Shaping a nanobody for a Streptococcus iniae DUF1398 protein

How can a binder cover greasy side chains while also satisfying the charges and backbone groups among them? That is the chemical problem at this site on the DUF1398 domain-containing protein of Streptococcus iniae. Every structure and outcome here is a model's prediction, plausible but untested by experiment.

The target sequence: MFTKDAIITAQEAFGGKNFPQLVKAFIQMGVVSNRLSILDGQASYQAKDGQTISLPTVKVEVVADQIDRQAFLKNLKRHQAGDSDFLAFCKDCAQAGVAYWQVDLVGKTCCYFSKDGRQIYEEAIPV

The starting nanobody, which is the first running best: QVQLVESGGGLVQTGDSLRLSCAASGRSISDYDLGWFRQAPGKERELVAAINWSGGSTYYADFAKGRFTISRDNAKNMLYLRMSSLKPEDTAVYYCAALYSWRRSPFPGVYAYWGQGTQVTVSS

Predicted structure:
Amino acid sequence: MFTKDAIITAQEAFGGKNFPQLVKAFIQMGVVSNRLSILDGQASYQAKDGQTISLPTVKVEVVADQIDRQAFLKNLKRHQAGDSDFLAFCKDCAQAGVAYWQVDLVGKTCCYFSKDGRQIYEEAIPV
Amino acid sequence: QVQLVESGGGLVQTGDSLRLSCAASGRSISDYDLGWFRQAPGKERELVAAINWSGGSTYYADFAKGRFTISRDNAKNMLYLRMSSLKPEDTAVYYCAALYSWRRSPFPGVYAYWGQGTQVTVSS
């Protein structure tokens, strides 16, 4: 049940369309968290039994050393409103010093981090 | 699901140009951000260039900037990579890949669909 094909199938079915159903599908597979690192170019999914699946995503070569939280929040709001696409959002994150973010499917949060692991922002996921 | 097939690879000399093509079928590429990746023997697969669903935004790895151009033709269901000023270090299998384009959430964009690859070999 926890497989690359199952993850891809759920994301294509629900990913941009029905986020609550995507979360439900991941929980039913046993996924507890997802991490997307634009610094590493990897999206990883962690199951409650400790198994991990990783898939390639957008990779940027440079994430800014200086954190610009105000710019990040402005760009996040733009993206959530549908006014920027995923590639644009990844580039905006890099410029603002955000290297990765992690969805906690149990706690229903998304946290955004600098390349050295400092938490920049946390929000509730829309479930 | 989208199926992807690369073509246009081959053996060329340092300084040559080459155009790679990626033909898509099964679904329109207009729903996808697209990318070219490459993998040299013994190395990890690396992103070469990316282009968003509309073609309005692109990204290039540093080694590709100024030498490579990514483009797409949504009407023909095609992705392209024009490579110029080729160097021996550009020798690799080149893959096209598709990522479903999410516009409202950073969670998660992944390159889910891949072609089988086309070999590019650049001799000195």
């Amino acid at each position: 049940m926890f497989t690359k094909d199952a993850i891809i199938t759920a994301q294509e079915a629900f990913g941009g369309k029905n986020f609550p159903q995507l979360v439900k599908a991941f929980i039913q597979m046993g996924v507890v968290s997802n991490r997307l690192s634009i610094l590493d170019g990897q999206a990883s999914y962690q199951a409650k039994d400790g198994q991990t699946i990783s898939l390639p995503t957008v990779k940027v070569e440079v994430v800014a050393d200086q954190i610009d939280r105000q710019a990040f929040l402005k760009n996040l709001k733009r993206h959530q409103a549908g006014d920027s696409d995923f590639l644009a959002f990844c580039k905006d994150c890099a410029q603002a010093g955000v290297a990765y973010w992690q969805v906690d499917l149990v706690g229903k949060t998304c946290c955004y981090f600098s390349k050295d692991g400092r938490q920049i922002y946390e929000e509730a996921i829309p479930v | 699901q989208v199926q992807l097939v690369e073509s246009g690879g081959g053996l060329v000399q340092t300084g040559d140009s080459l155009r790679l093509s990626c033909a898509a079928s099964g679904r329109s590429i207009s729903d996808y951000d697209l990318g070219w990746f490459r993998q040299a023997p013994g190395k990890e697969r690396e992103l070469v260039a990316a282009i968003n669903w509309s073609g309005g935004s692109t990204y290039y790895a540093d080694f590709a900037k100024g030498r490579f151009t990514i483009s797409r033709d949504n009407a023909k269901n095609m992705l392209y990579l024009r490579m110029s000023s080729l160097k021996p270090e550009d020798t690799a299998v080149y893959y096209c890949a598709a990522l479903y384009s999410w516009r409202r959430s950073p969670f998660p964009g992944v390159y889910a669909y891949w072609g089988q690859g086309t070999q590019v070999t650049v001799s000195s």

Numbering is sequential along each chain, with no antibody scheme. Mutated residues always belong to the binder, and the partners they touch belong to the target.

Problem: Round 1 tries D33->Y/I51->F/S105->G/Y111->F. D33 sits near the target's like-charged D85, and I51 grazes L87. S105 and Y111 make backbone hydrogen bonds to H79 and P56 respectively, and Y111 rests on T57. What happens?

Solution: The modelled interaction gets weaker. The variant cannot be placed reliably, so contacts cannot show which mutation is responsible.

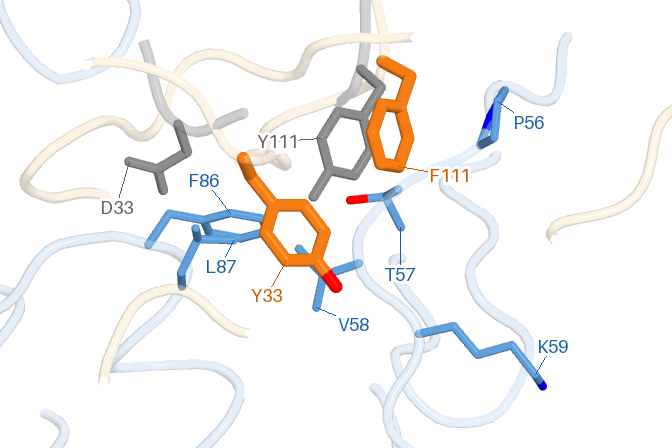
Y111->F and D33->Y near target P56, T57, F86 and L87, with old side chains gray, new ones orange and target residues blue. These views use one predicted model apiece and draw its polar contacts as dashes; the description keeps to bonds found in a majority of the models.

Problem: What comes of I51->L/A112->M/Y113->P in round 2? I51 brushes L87, while in CDR3, A112 lies against the target's helical I8 and Y113 hydrogen-bonds to E12.

Solution: The set is expected to hurt, and no dependable pose emerges. Proline cannot supply tyrosine's hydroxyl and restricts the backbone, which may contribute.

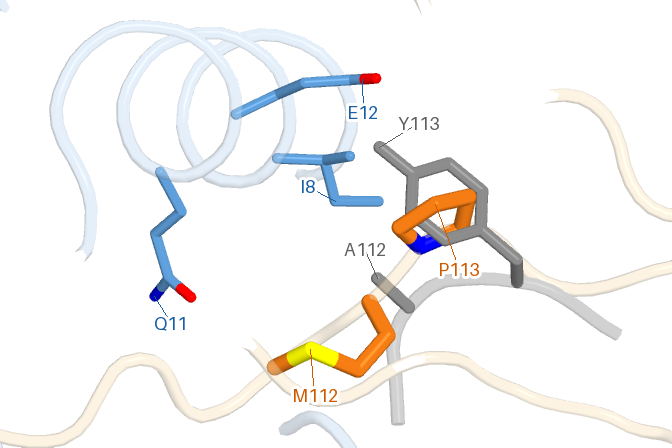
Y113->P and A112->M beside target I8, Q11 and E12.

Problem: Round 3 rewrites CDR3 with W102->H/R103->L/R104->L/Y111->Q. W102 covers target Q11, G15, G16 and L22, R103 touches H79 and D85, R104 meets A81 and G82, and Y111 lies along P56 and T57. How does it fare?

Solution: It is far less likely to bind, by the model, and has no trustworthy pose. Losing large rings and positive charges together could be costly, but the effects cannot be separated.

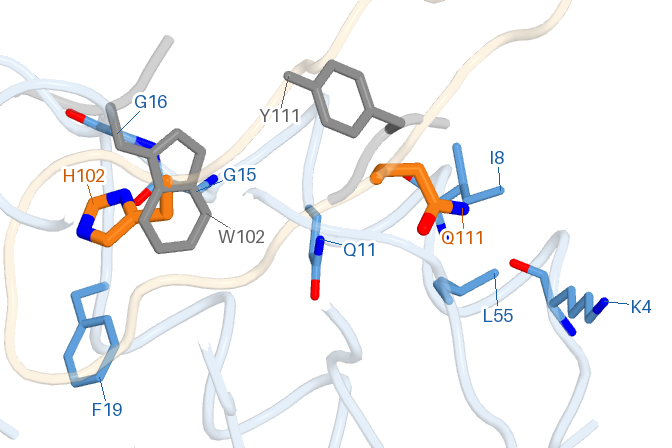
W102->H and Y111->Q, laid onto the earlier design's pose, near target Q11, G15, G16 and L55.

Problem: Y32 in CDR1 hydrogen-bonds to target E12, and the S105 backbone bonds to H79. What does round 4, Y32->D/S105->Q, do?

Solution: It weakens the modelled interaction. Q105 reaches F19, but D32 finds no lasting partner, and CDR2 loses hydrogen bonds to target K91 and E61. An aspartate is plausibly a poor neighbor for acidic E12.

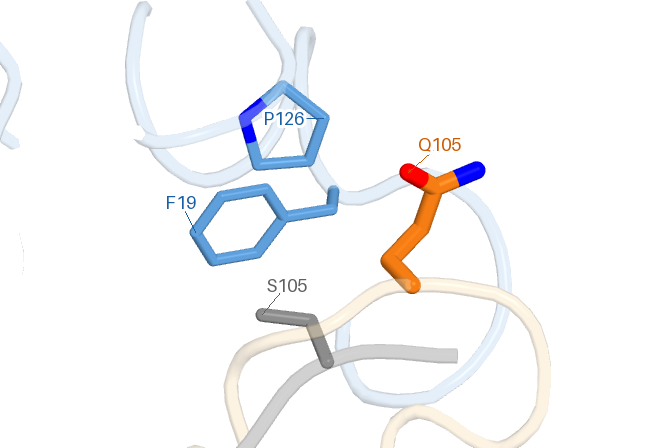
S105->Q near target F19 and P126, with the old binder laid onto the new pose.

Problem: Round 5 makes N52->S/V110->L. N52 in CDR2 hydrogen-bonds to target D85, and V110 in CDR3 leans on L55. What follows?

Solution: Predicted binding is about the same, and the starting design stays. S52 keeps the D85 bond and L110 reaches further, to Q11 and Y45, while binder S57 switches its bond from K91 to D85. Gains and losses may cancel.

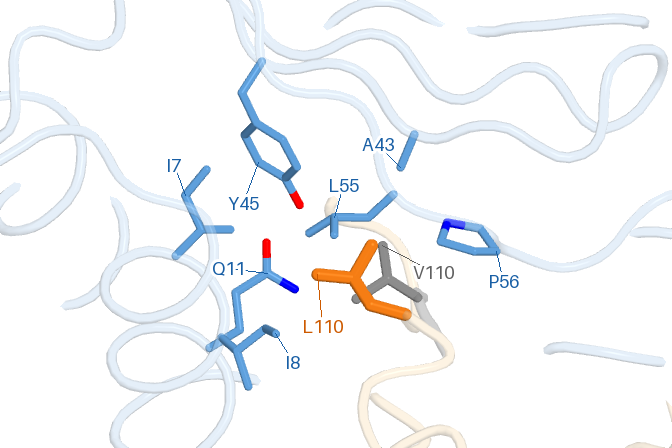
V110->L among target Q11, Y45 and L55.

Problem: What is the effect of N52->T/S57->G/S101->A in round 6? N52 and S57 hydrogen-bond to target D85 and K91 respectively, and S101 only skims D85.

Solution: The model finds binding less likely and gives no reliable pose. Stripping hydroxyls and loosening CDR2 with glycine are possible causes.

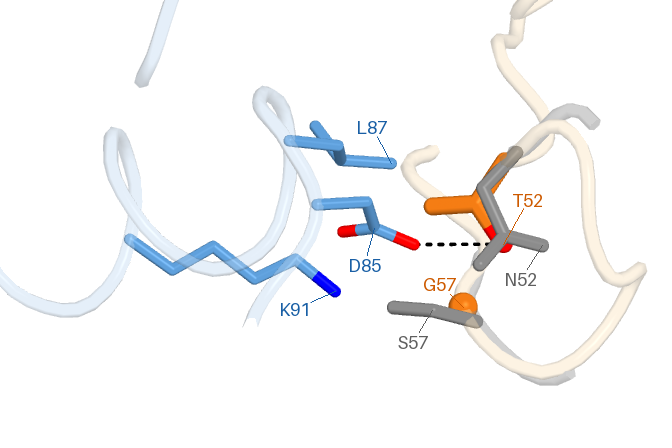
N52->T and S57->G near target D85, L87 and K91.

Problem: Round 7 makes only L99->R, early in CDR3, where leucine rests on target F86. How does the design respond?

Solution: This is expected to hurt greatly. No clear pose is available, but a charged group probably suits this aromatic neighbor poorly, since burying it means giving up water.

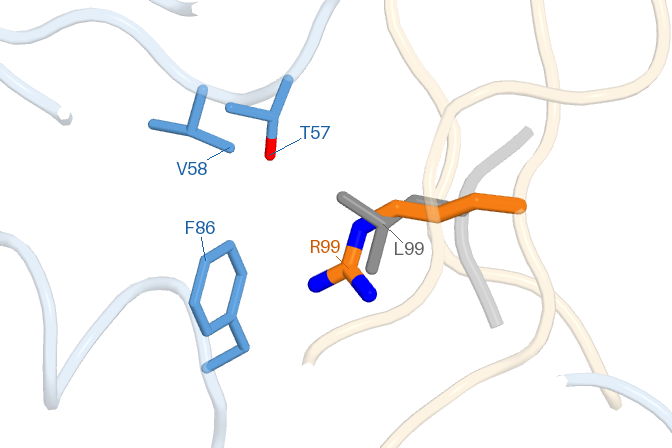
L99->R beside target T57, V58 and F86.

Problem: Round 8 makes only P108->F, midway along CDR3, where proline rests on the target's strand residues N34, L36 and Y45. What results?

Solution: The modelled interaction gets much stronger, and this becomes the running best. F108 nestles among target F19, L22, F26, N34 and V103, and its backbone bonds to Q11. Binder F107 gives up L22 and F26 and meets target C110. The phenyl ring likely fills a greasy pocket between helix and strands more fully than proline does.

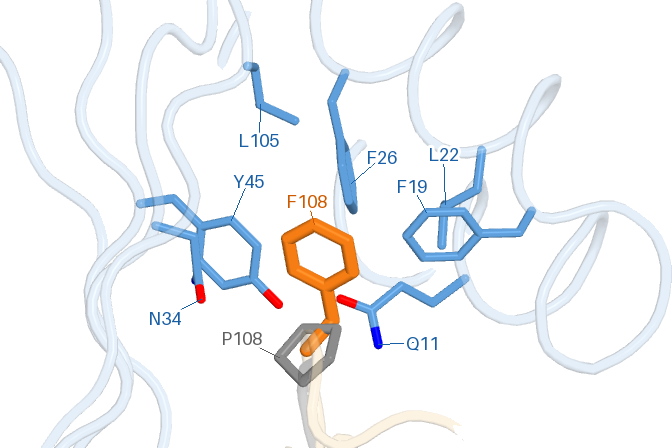
P108->F among target Q11, F19, L22, F26 and N34.

Problem: Round 9 adds Y59->I/R104->Q/S105->P. Y59 in CDR2 now lies on target L87 and K91, R104 skims H79 through G82, and the S105 backbone bonds to H79. Which way does it go?

Solution: The set is expected to help, and all three mutations carry forward. I59 keeps the same partners, while Q104 and P105 make only glancing contact. Binder D33 gains a hydrogen bond to the L87 backbone, and W53 gains one to D85. Proline may steady the loop, though its share is unknown.

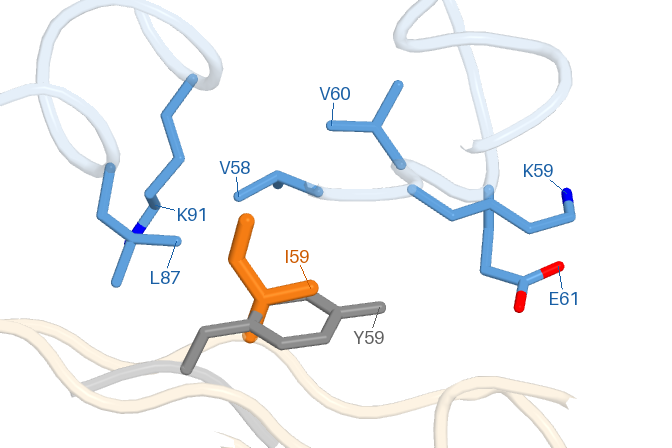
Y59->I near target V60, L87 and K91.

Problem: What does round 10 yield with D33->S/F107->V/A112->V? D33 bonds to the target's L87 backbone near D85, F107 contacts F19, V103, C110, I125 and P126, and A112 touches I8.

Solution: The modelled interaction holds level, so the running best stands. S33 bonds to D85 and V112 meets Q11, while V107 gains W101 but loses I125 and P126. Relief of charge repulsion may offset the lost ring.

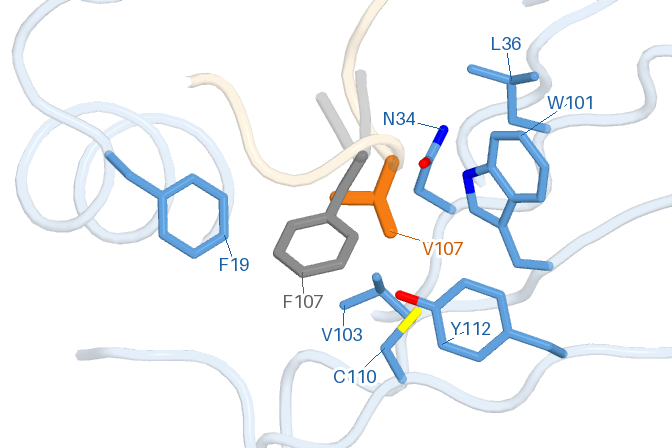
F107->V among target F19, W101, V103 and C110.

Problem: I51 grazes target L87, and Y113 lies against E12. What happens with I51->F/Y113->N in round 11?

Solution: Binding is about as likely as before, by the model, and neither mutation is kept. F51 still hardly reaches L87, and N113 hydrogen-bonds to E12, suggesting that position 113 can do without a ring.

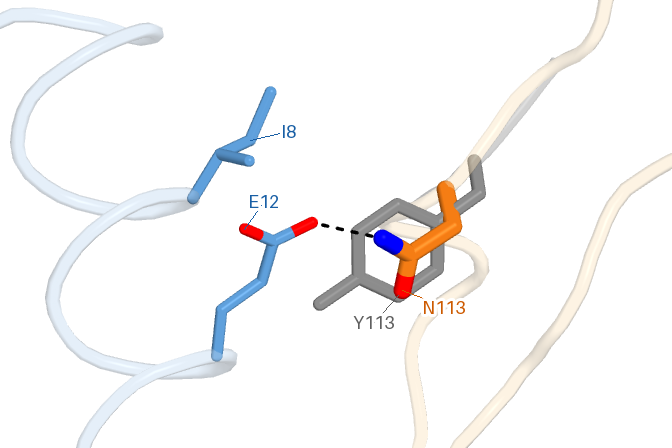
Y113->N beside target I8 and E12.

Problem: Round 12 tries L99->Y, replacing the leucine that rests on target F86. How does tyrosine compare?

Solution: The modelled interaction gets weaker. Y99 still touches F86, but binder D33 loses its bond to the L87 backbone. With arginine also disfavored, this spot seems to prefer a compact, nonpolar side chain.

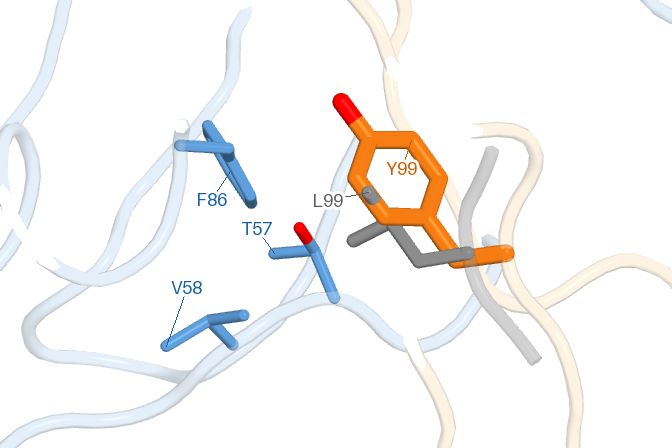
L99->Y beside target T57, V58 and F86.

Problem: Round 13 makes F108->W/Y113->L. F108 sits among target F19, L22, F26, N34 and V103, and Y113 leans on E12. What is the outcome?

Solution: The variant is more likely to bind, by the model, and becomes the running best. W108 touches N34 and L36, L113 has no steady partner, and binder P106 picks up target F19 and V103. The loop may share out the pocket differently, but the contacts do not clearly explain the gain.

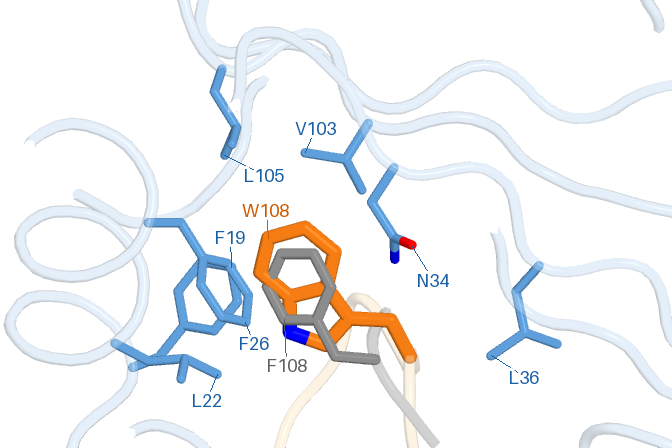
F108->W among target F19, F26, N34 and L36.

Problem: R103 in CDR3 now only brushes target G16 and S84. What does R103->L do alone in round 14?

Solution: It is expected to hurt and is set aside. L103 settles on G15 and F86, while binder W102 leaves G15 and F19 and meets D85. In this setting, leucine may displace its neighbor without making up the loss.

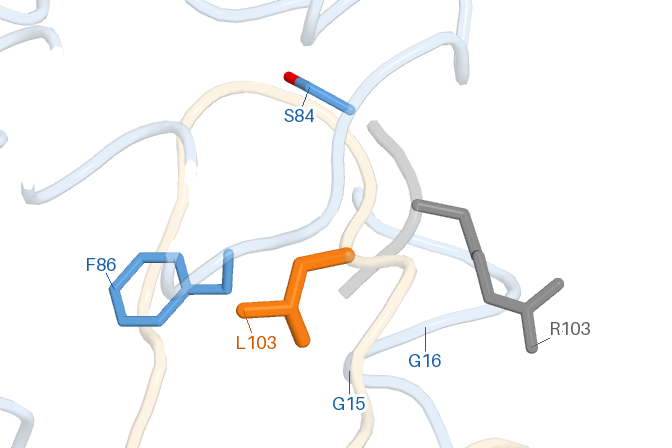
R103->L near target G15, G16, S84 and F86.

Problem: Round 15 combines G56->S/R103->L/W108->F/A112->S. G56 in CDR2 has no steady partner, R103 brushes target G16 and S84, W108 touches N34 and L36, and A112 rests on I8. How does the combination fare?

Solution: The modelled interaction gets stronger, giving a new running best. The pose shifts, and F108 regains its earlier pocket contacts and backbone bond to Q11. L103 lies on G15 and F86, now with a backbone bond to H79. S112 meets E12, and S56 remains free. Since R103->L alone is unfavorable, its effect probably depends on the other mutations, or they outweigh it.

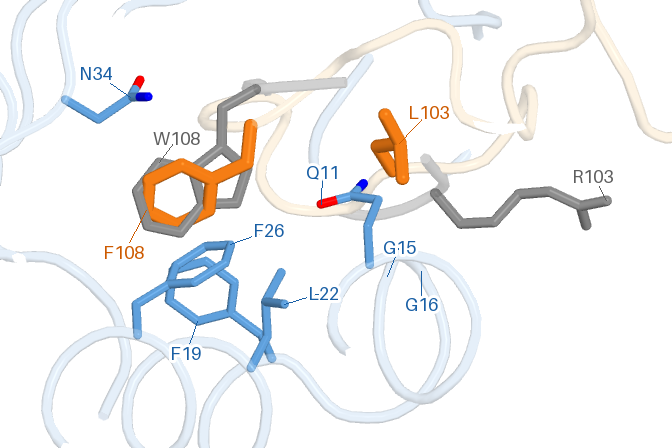
W108->F and R103->L near target Q11, G15, F19, L22 and F26.

The round 15 design is the overall best, with a confidently modelled interface, and is predicted to be far more likely to bind than the start.

Its sequence: QVQLVESGGGLVQTGDSLRLSCAASGRSISDYDLGWFRQAPGKERELVAAINWSGSSTIYADFAKGRFTISRDNAKNMLYLRMSSLKPEDTAVYYCAALYSWLQPPFFGVYSLWGQGTQVTVSS

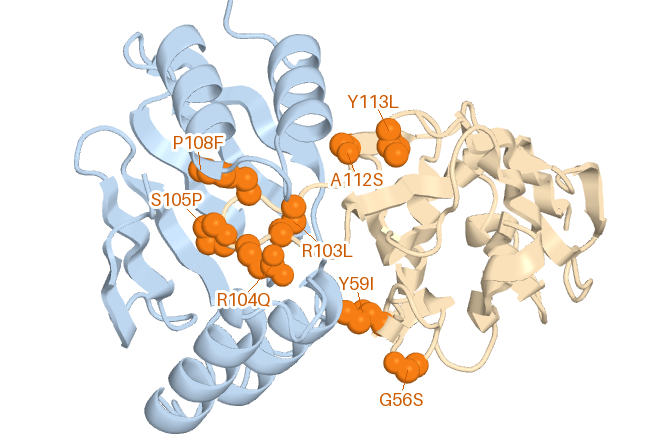
The whole final complex, with the target pale blue, the binder pale orange and side chains that differ from the start as orange spheres.

What does this target want from a binder? The predictions favor a CDR3 that lays nonpolar rings, here P105, P106, F107 and F108, over the surface around target F19, L22, F26, F86 and V103. The clearest lesson is an aromatic residue in place of proline at binder position 108, where both phenylalanine and tryptophan appear in improved designs. Leucine is favored at position 99, against target F86. Positions 107 and 113 look more tolerant, though they are only varied alongside others.

Around that core, the favored design keeps hydrogen-bonding side chains at binder positions 52, 53 and 57 for target D85 and K91, isoleucine at 59 against L87, and backbone bonds from G109 and Y111 to T57 and P56. The predictions argue against arginine or tyrosine at 99, and against R103->L on its own. With less certainty, because these mutations come in groups, they also discourage an acid at 32 near target E12, proline at 113, and replacing W102 and Y111 together with the CDR3 arginines.